# A minibinder against a Caldivirga ferredoxin domain protein

The target was a 4Fe-4S ferredoxin iron-sulfur binding domain protein from Caldivirga, and the sequence used may represent one domain of it.

Target sequence: MLINDEAKLIVNEYALTRCARCNFCESVCPTYIAFRRRVYGPRGRIWIIMFLSQGVKLSNDESTGLLTCLGCRACDLVCPAGIRIAEAIHDAKVLLVKAALK

Starting minibinder, 80 residues: SLIELMLKGAKSEEGMKEAIKYIKDNVSAEEAYEIMLEFSPAFYEQSMKDGVSDEEMTARIKRHADIHDALLQVALEKAN

Structure prediction before any mutation:
Amino acid sequence: MLINDEAKLIVNEYALTRCARCNFCESVCPTYIAFRRRVYGPRGRIWIIMFLSQGVKLSNDESTGLLTCLGCRACDLVCPAGIRIAEAIHDAKVLLVKAALK
Amino acid sequence: SLIELMLKGAKSEEGMKEAIKYIKDNVSAEEAYEIMLEFSPAFYEQSMKDGVSDEEMTARIKRHADIHDALLQVALEKAN
């Protein structure tokens, strides 16, 4: 199964298209607070997963942003849409690692 | 162990430089990809146990990212 097909499953399972881009999750994300860059926050990581699902090749910055998520789940507590963001990011990290090891 | 070296590396600039050098000299692409999944959660858990200030947490996150970047460079260069 292609990476973009696997990423589509993640987008659908977690309903990532419900992200309203309200930025509440960024205010609590330790990596976003440290770097103040979109790719280091949960909102940016959601959109990186959606880019993967569309077959877009990630830049090094986007890959690093996705892969450096700490797994703390703080973003899930504040998301108004109820998205399980941390789980979606974890599944995407596993997808990238498995694809690279092939 | 490699995970212990990387966790120690997040705690100081000197430790970070040692971890990065070790990764570049000794770690295969497969090992780099596998340890990436473990490193970031383990780093967070250790820092919470240590009870560090917000300022120290920010510094540790930046070092963690540099160590992670070394893993990614090894993984990308040697996987090709």

The site on the target was mostly helical. It comprised one patch at P30, T31, A34 and F35, a second at N60, S63, T64, L67 and T68, and a third at K93, V94, V97, A100 and L101. Loops contributed Y40, C69, L70 and C72. The starting binder faced this largely nonpolar surface with its third and fourth helices.

The structures were predicted, and the binding outcomes were computed from them rather than measured. Each candidate was made from the best design so far, called the reference, and compared with it.

1. The first candidate carried E4A in binder helix 1, where the glutamate had no lasting contact with the target. When the mutation was introduced, the predicted complex was about as tight as before. The alanine made no contact either, so the lost charge probably mattered little this far from the interface. The starting design remained the reference.

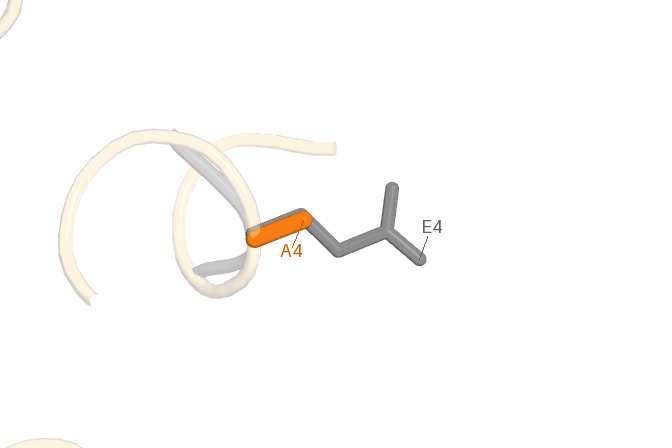
The binder's E4A mutation, with no target residue near enough to draw; close-ups show the old side chain in gray, the new one in orange and any target residues in blue. In every panel, a dashed line is a polar contact in that particular model; a bond that most other predictions lack is treated as absent in the text.

2. M57F replaced a methionine in binder helix 4 that did not consistently reach the target. Predicted binding improved after this mutation. The phenylalanine lay against target P30. Elsewhere, binder M36 met target L67 and binder S40 hydrogen-bonded to the L67 backbone, while binder I61 lost touch with target L70. Aromatic rings stack well on proline, and this pairing plausibly extended the nonpolar interface. The candidate became the reference.

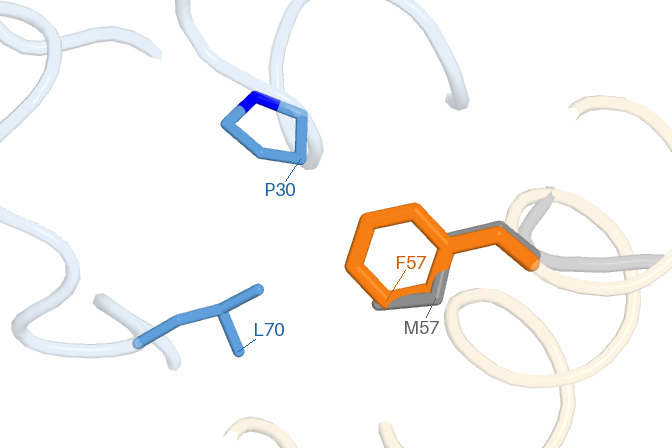
The binder's M57F mutation, with target P30 and L70.

3. E4A+D69E combined the helix 1 mutation with a change in helix 4, where binder D69 hydrogen-bonded to target T64. With both in place, the prediction was for tighter binding. A4 still touched nothing on the target. E69 kept the hydrogen bond and also rested against T64, although it came near the like charge of target D61. Since E4A alone had been neutral in the starting design, the longer reach of glutamate was the likelier source of the gain. Both mutations were carried forward.

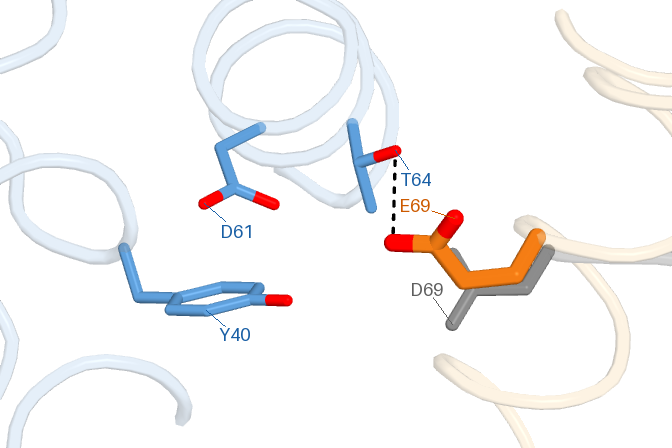
The binder's D69E mutation, with target Y40, D61 and T64.

4. I61L altered a residue of binder helix 4 that nestled among target P30, T31 and A34. Relative to the reference, it sharply lowered predicted affinity. Leucine retained P30 and A34 and reached target L70, but lost T31. The two isomers differ only in where they branch, which suggested that this patch needed the shape of isoleucine as well as its nonpolar bulk. I61 was kept.

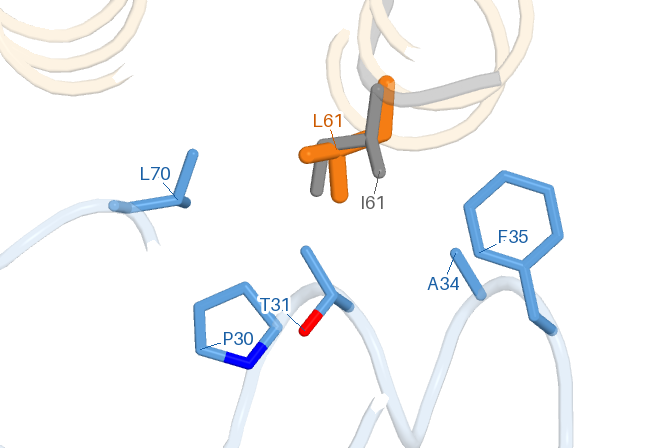
The binder's I61L mutation, with target P30, T31, A34, F35 and L70.

5. F43Y added a hydroxyl to a ring in binder helix 3 that leaned on target L70. When it was introduced, the computed complex was far weaker. The binder could not be placed reliably on the target, so no new contacts could be assigned. One possible cause was the cost of burying a polar group beside a leucine, whose side chain offers no hydrogen-bonding partner. The reference was unchanged.

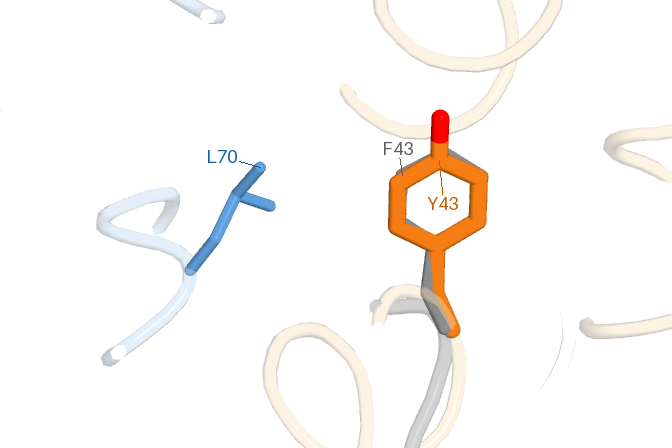
The binder's F43Y mutation, with target L70.

6. F39L exchanged a phenylalanine in binder helix 3 that had no persistent target contact. Modelled binding improved after the exchange. The leucine also stayed clear of the target, but the adjacent S40 gained contact with target T68, and binder L37 parted from target V97. The smaller side chain may have let the helix settle differently, although the contacts did not clearly explain the gain. This candidate became the reference.

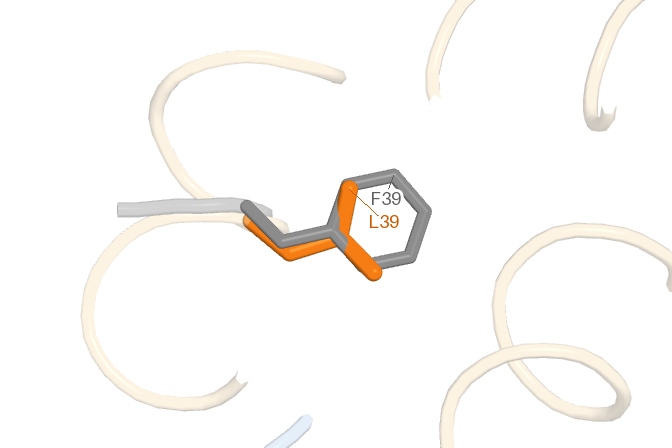
The binder's F39L mutation, with no target residue near enough to draw.

7. P41F replaced a proline in binder helix 3 that only grazed target C69, L70 and K93. With this mutation, the prediction was for much looser binding. The phenylalanine lay against target G71 instead. Proline is compact and often bends a helix, so a large ring may have crowded the target loop or altered a backbone shape that suited it. The mutation was not retained.

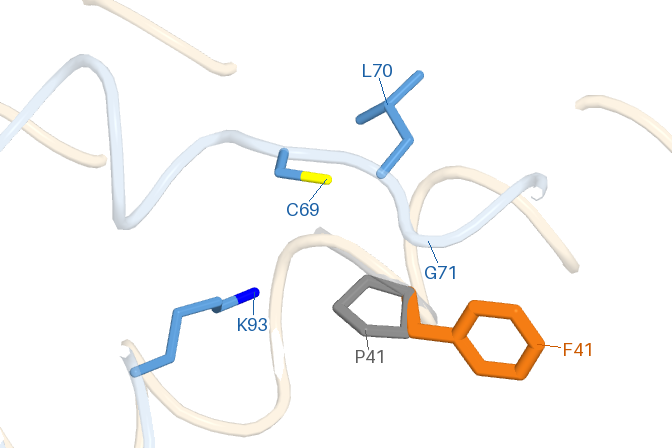
The binder's P41F mutation, with target C69, L70, G71 and K93.

8. P41I put a branched aliphatic side chain at the same binder position, in place of the proline that brushed target C69, L70 and K93. Against the reference, it greatly lowered predicted affinity. No dependable arrangement of the complex emerged. Two differently shaped nonpolar residues had now fared badly, suggesting that proline's compactness or backbone geometry counted for more than added hydrophobic surface. P41 stayed.

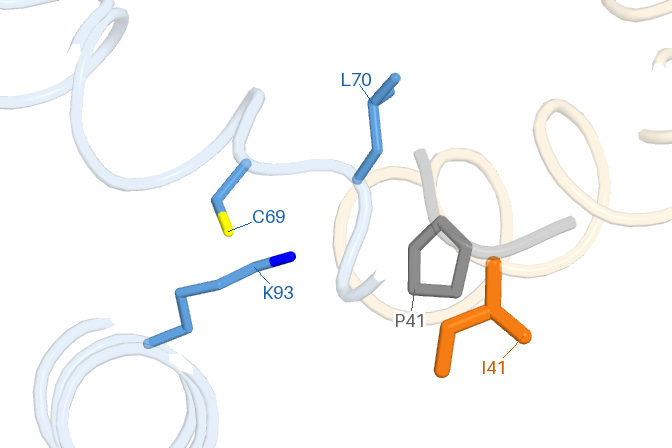
The binder's P41I mutation, with target C69, L70 and K93.

9. F57W enlarged the ring in binder helix 4 that rested on target P30. When it was introduced, the predicted complex was weaker. Tryptophan kept P30 and also reached target L70, so the contacts alone did not account for the loss. Phenylalanine had now outperformed both methionine and tryptophan, perhaps because the space suited a flat ring of moderate size. The reference kept F57.

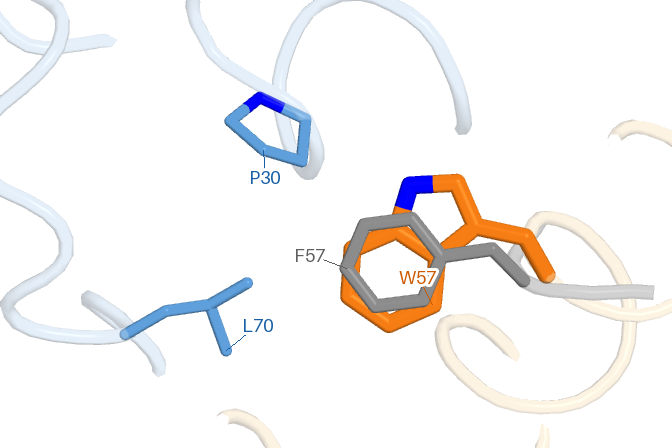
The binder's F57W mutation, with target P30 and L70.

10. Y33I+Y44N replaced two tyrosines in binder helix 3. Y33 had covered target V97, A100 and L101, while Y44 had met target L70 and C72. Predicted binding deteriorated severely. I33 kept the same partners, but N44 held only L70. Binder E30 lost target L101 and binder H64 lost target T68, although binder I61 gained target F35. Removing two broad rings probably left the interface less well filled, but the loss could not be assigned to either mutation alone. Neither was carried forward.

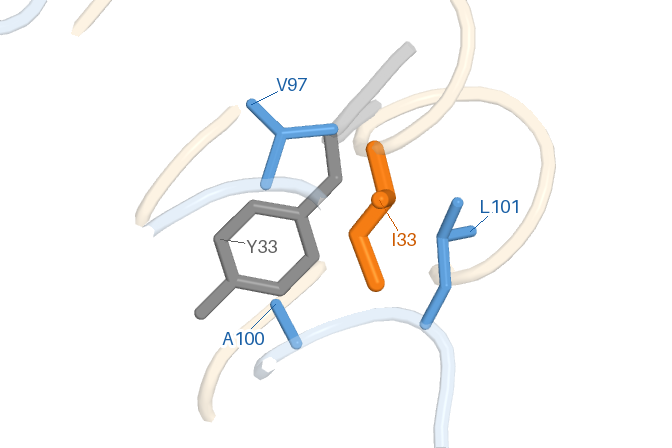
The binder's Y33I mutation, with target V97, A100 and L101.

11. P41D placed a small, charged residue where the binder's proline lightly touched target C69, L70 and K93. With aspartate there, much looser binding was predicted. D41 only skimmed target L70 and G71. Binder L37 regained target V97, while binder H64 lost target T68. Aromatic, aliphatic and acidic replacements had all been costly, so the likeliest common cause was the loss of proline itself and the shape it gave helix 3. The reference stood.

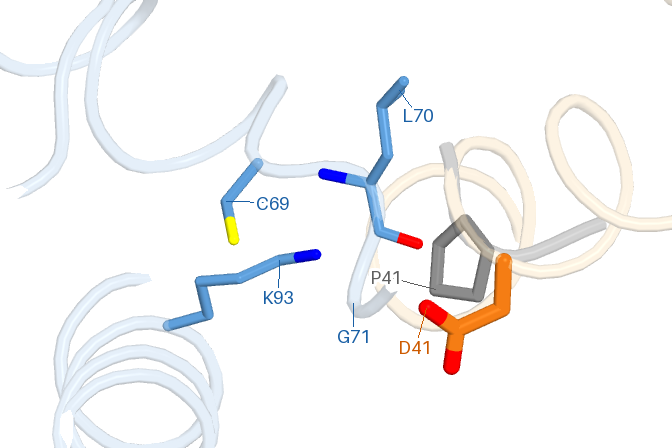
The binder's P41D mutation, with target C69, L70, G71 and K93.

12. Y44M changed the binder tyrosine that lay across target L70 and C72. With the reference as the baseline, it lowered computed affinity by a wide margin. Methionine touched the same residues, so no missing partner explained the result. A flexible chain presumably covered the loop less well than a broad, rigid ring, a reading also consistent with the earlier candidate containing Y44N. Y44 was retained.

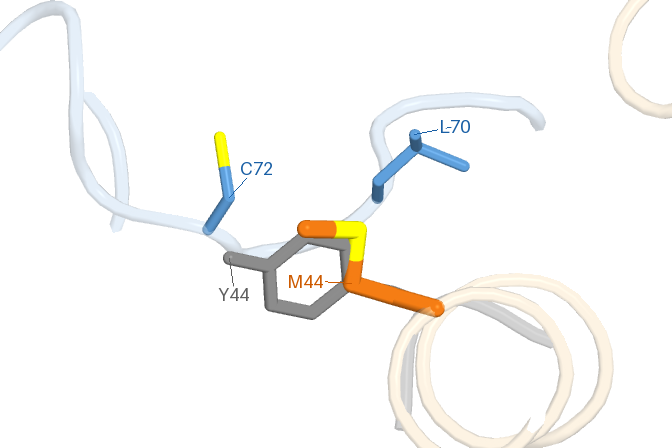
The binder's Y44M mutation, with target L70 and C72.

13. K78R exchanged one basic residue for another near the end of binder helix 4, where the lysine had no stable contact with the target. When it was introduced, the modelled complex was tighter. Arginine did not engage the target either, and no contacts changed elsewhere to explain the improvement. An indirect effect on the binder's own helix was possible. The candidate became the reference.

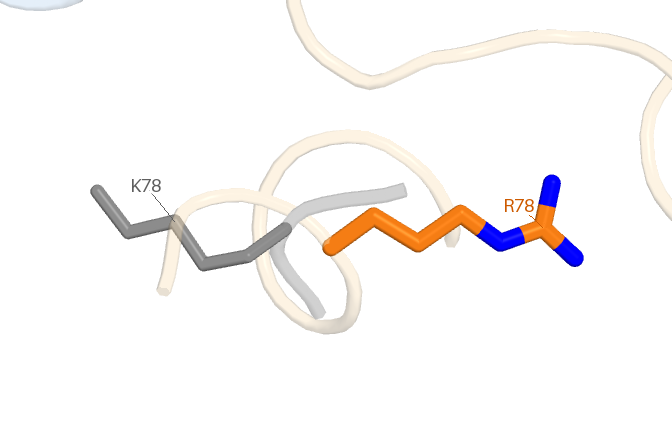
The binder's K78R mutation, with no target residue near enough to draw.

14. Y33F removed the hydroxyl from the binder ring that covered target V97, A100 and L101. Predicted binding deteriorated after this mutation. Phenylalanine met the same partners, leaving the cause unclear. The hydroxyl, which was also absent from the candidate containing Y33I, may have helped orient the ring or suited a partly exposed edge of the interface. The reference kept Y33.

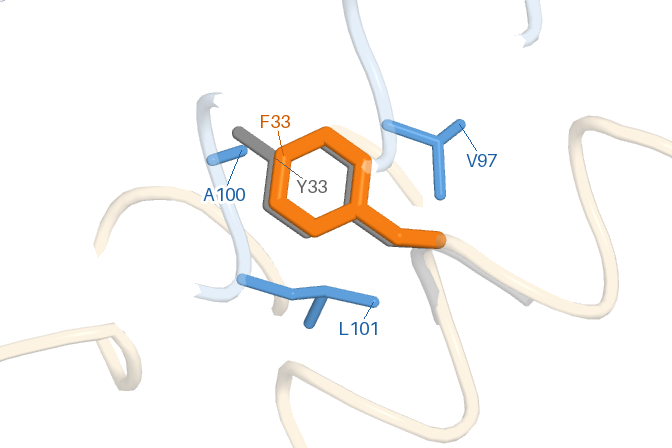
The binder's Y33F mutation, with target V97, A100 and L101.

15. I61A shortened the binder side chain seated among target P30, T31 and A34. With alanine in place, the prediction was for far looser binding. A61 made only glancing contact with target A34 and F35. Binder M36 lost target L67, while binder E69 settled against target T64 and near the like charge of target D61. The truncation probably left a gap, and together with I61L it suggested that both volume and branching mattered here. The mutation was not kept.

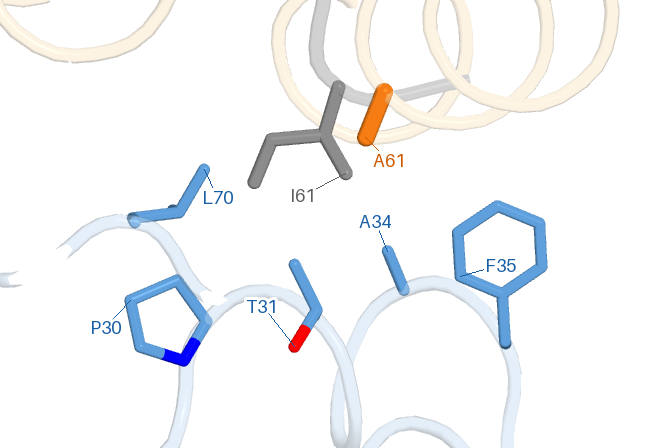
The binder's I61A mutation, with target P30, T31, A34, F35 and L70.

16. H68M replaced a histidine in binder helix 4 that sat against target L67 and T68. Compared with the reference, it steeply lowered predicted affinity. Methionine kept both partners, but the nearby binder H64 lost target T68. The flat, polar ring may have fitted this spot in a way that a flexible thioether could not, as its hydrogen bond to the target L67 backbone in the starting design also suggested. H68 stayed.

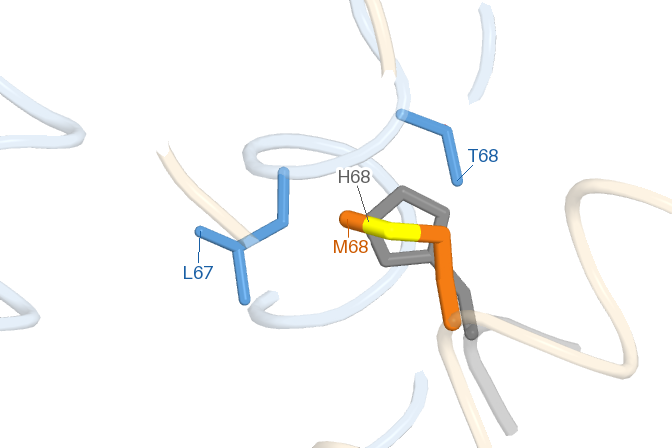
The binder's H68M mutation, with target L67 and T68.

The best design overall was candidate 13, which carried E4A+F39L+M57F+D69E+K78R. It was predicted to bind far better than the starting design, and its interface was modelled with confidence.

Final sequence: SLIALMLKGAKSEEGMKEAIKYIKDNVSAEEAYEIMLELSPAFYEQSMKDGVSDEEFTARIKRHADIHEALLQVALERAN

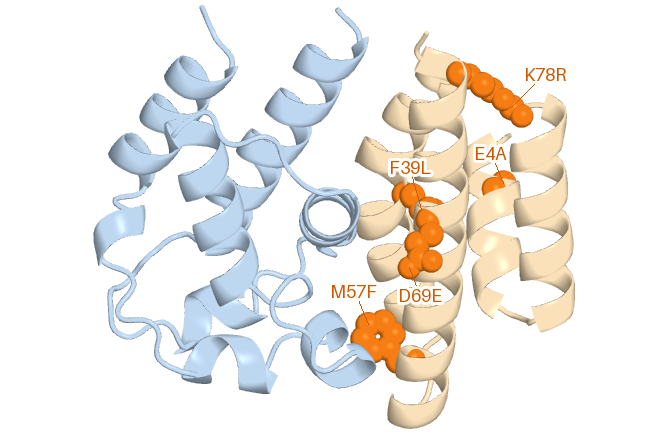
The whole final complex, with the target in pale blue, the binder in pale orange and the side chains that differ from the start as orange spheres.

For this target, the predictions favored two binder helices presenting a closely fitted, mostly nonpolar face. On helix 3, they favored tyrosine at position 33 over target V97, A100 and L101, and phenylalanine at 43 and tyrosine at 44 around target L70. Proline was preferred at 41 despite its slight contact. Binder M36 and L37 added nonpolar contacts and S40 hydrogen-bonded to the target L67 backbone, although these positions were never varied.

On helix 4, the predictions favored phenylalanine at 57 against target P30, isoleucine at 61 among target P30, T31 and A34, histidine at 68 beside target L67 and T68, and probably glutamate at 69 to reach target T64. Binder L39 and R78 were also preferred, without touching the target. The changes to avoid in the binder were replacing P41, reshaping or shrinking I61, giving up the rings of Y44 or H68, and adding a hydroxyl to F43. Enlarging F57 or removing the hydroxyl of Y33 carried smaller but still clear predicted costs.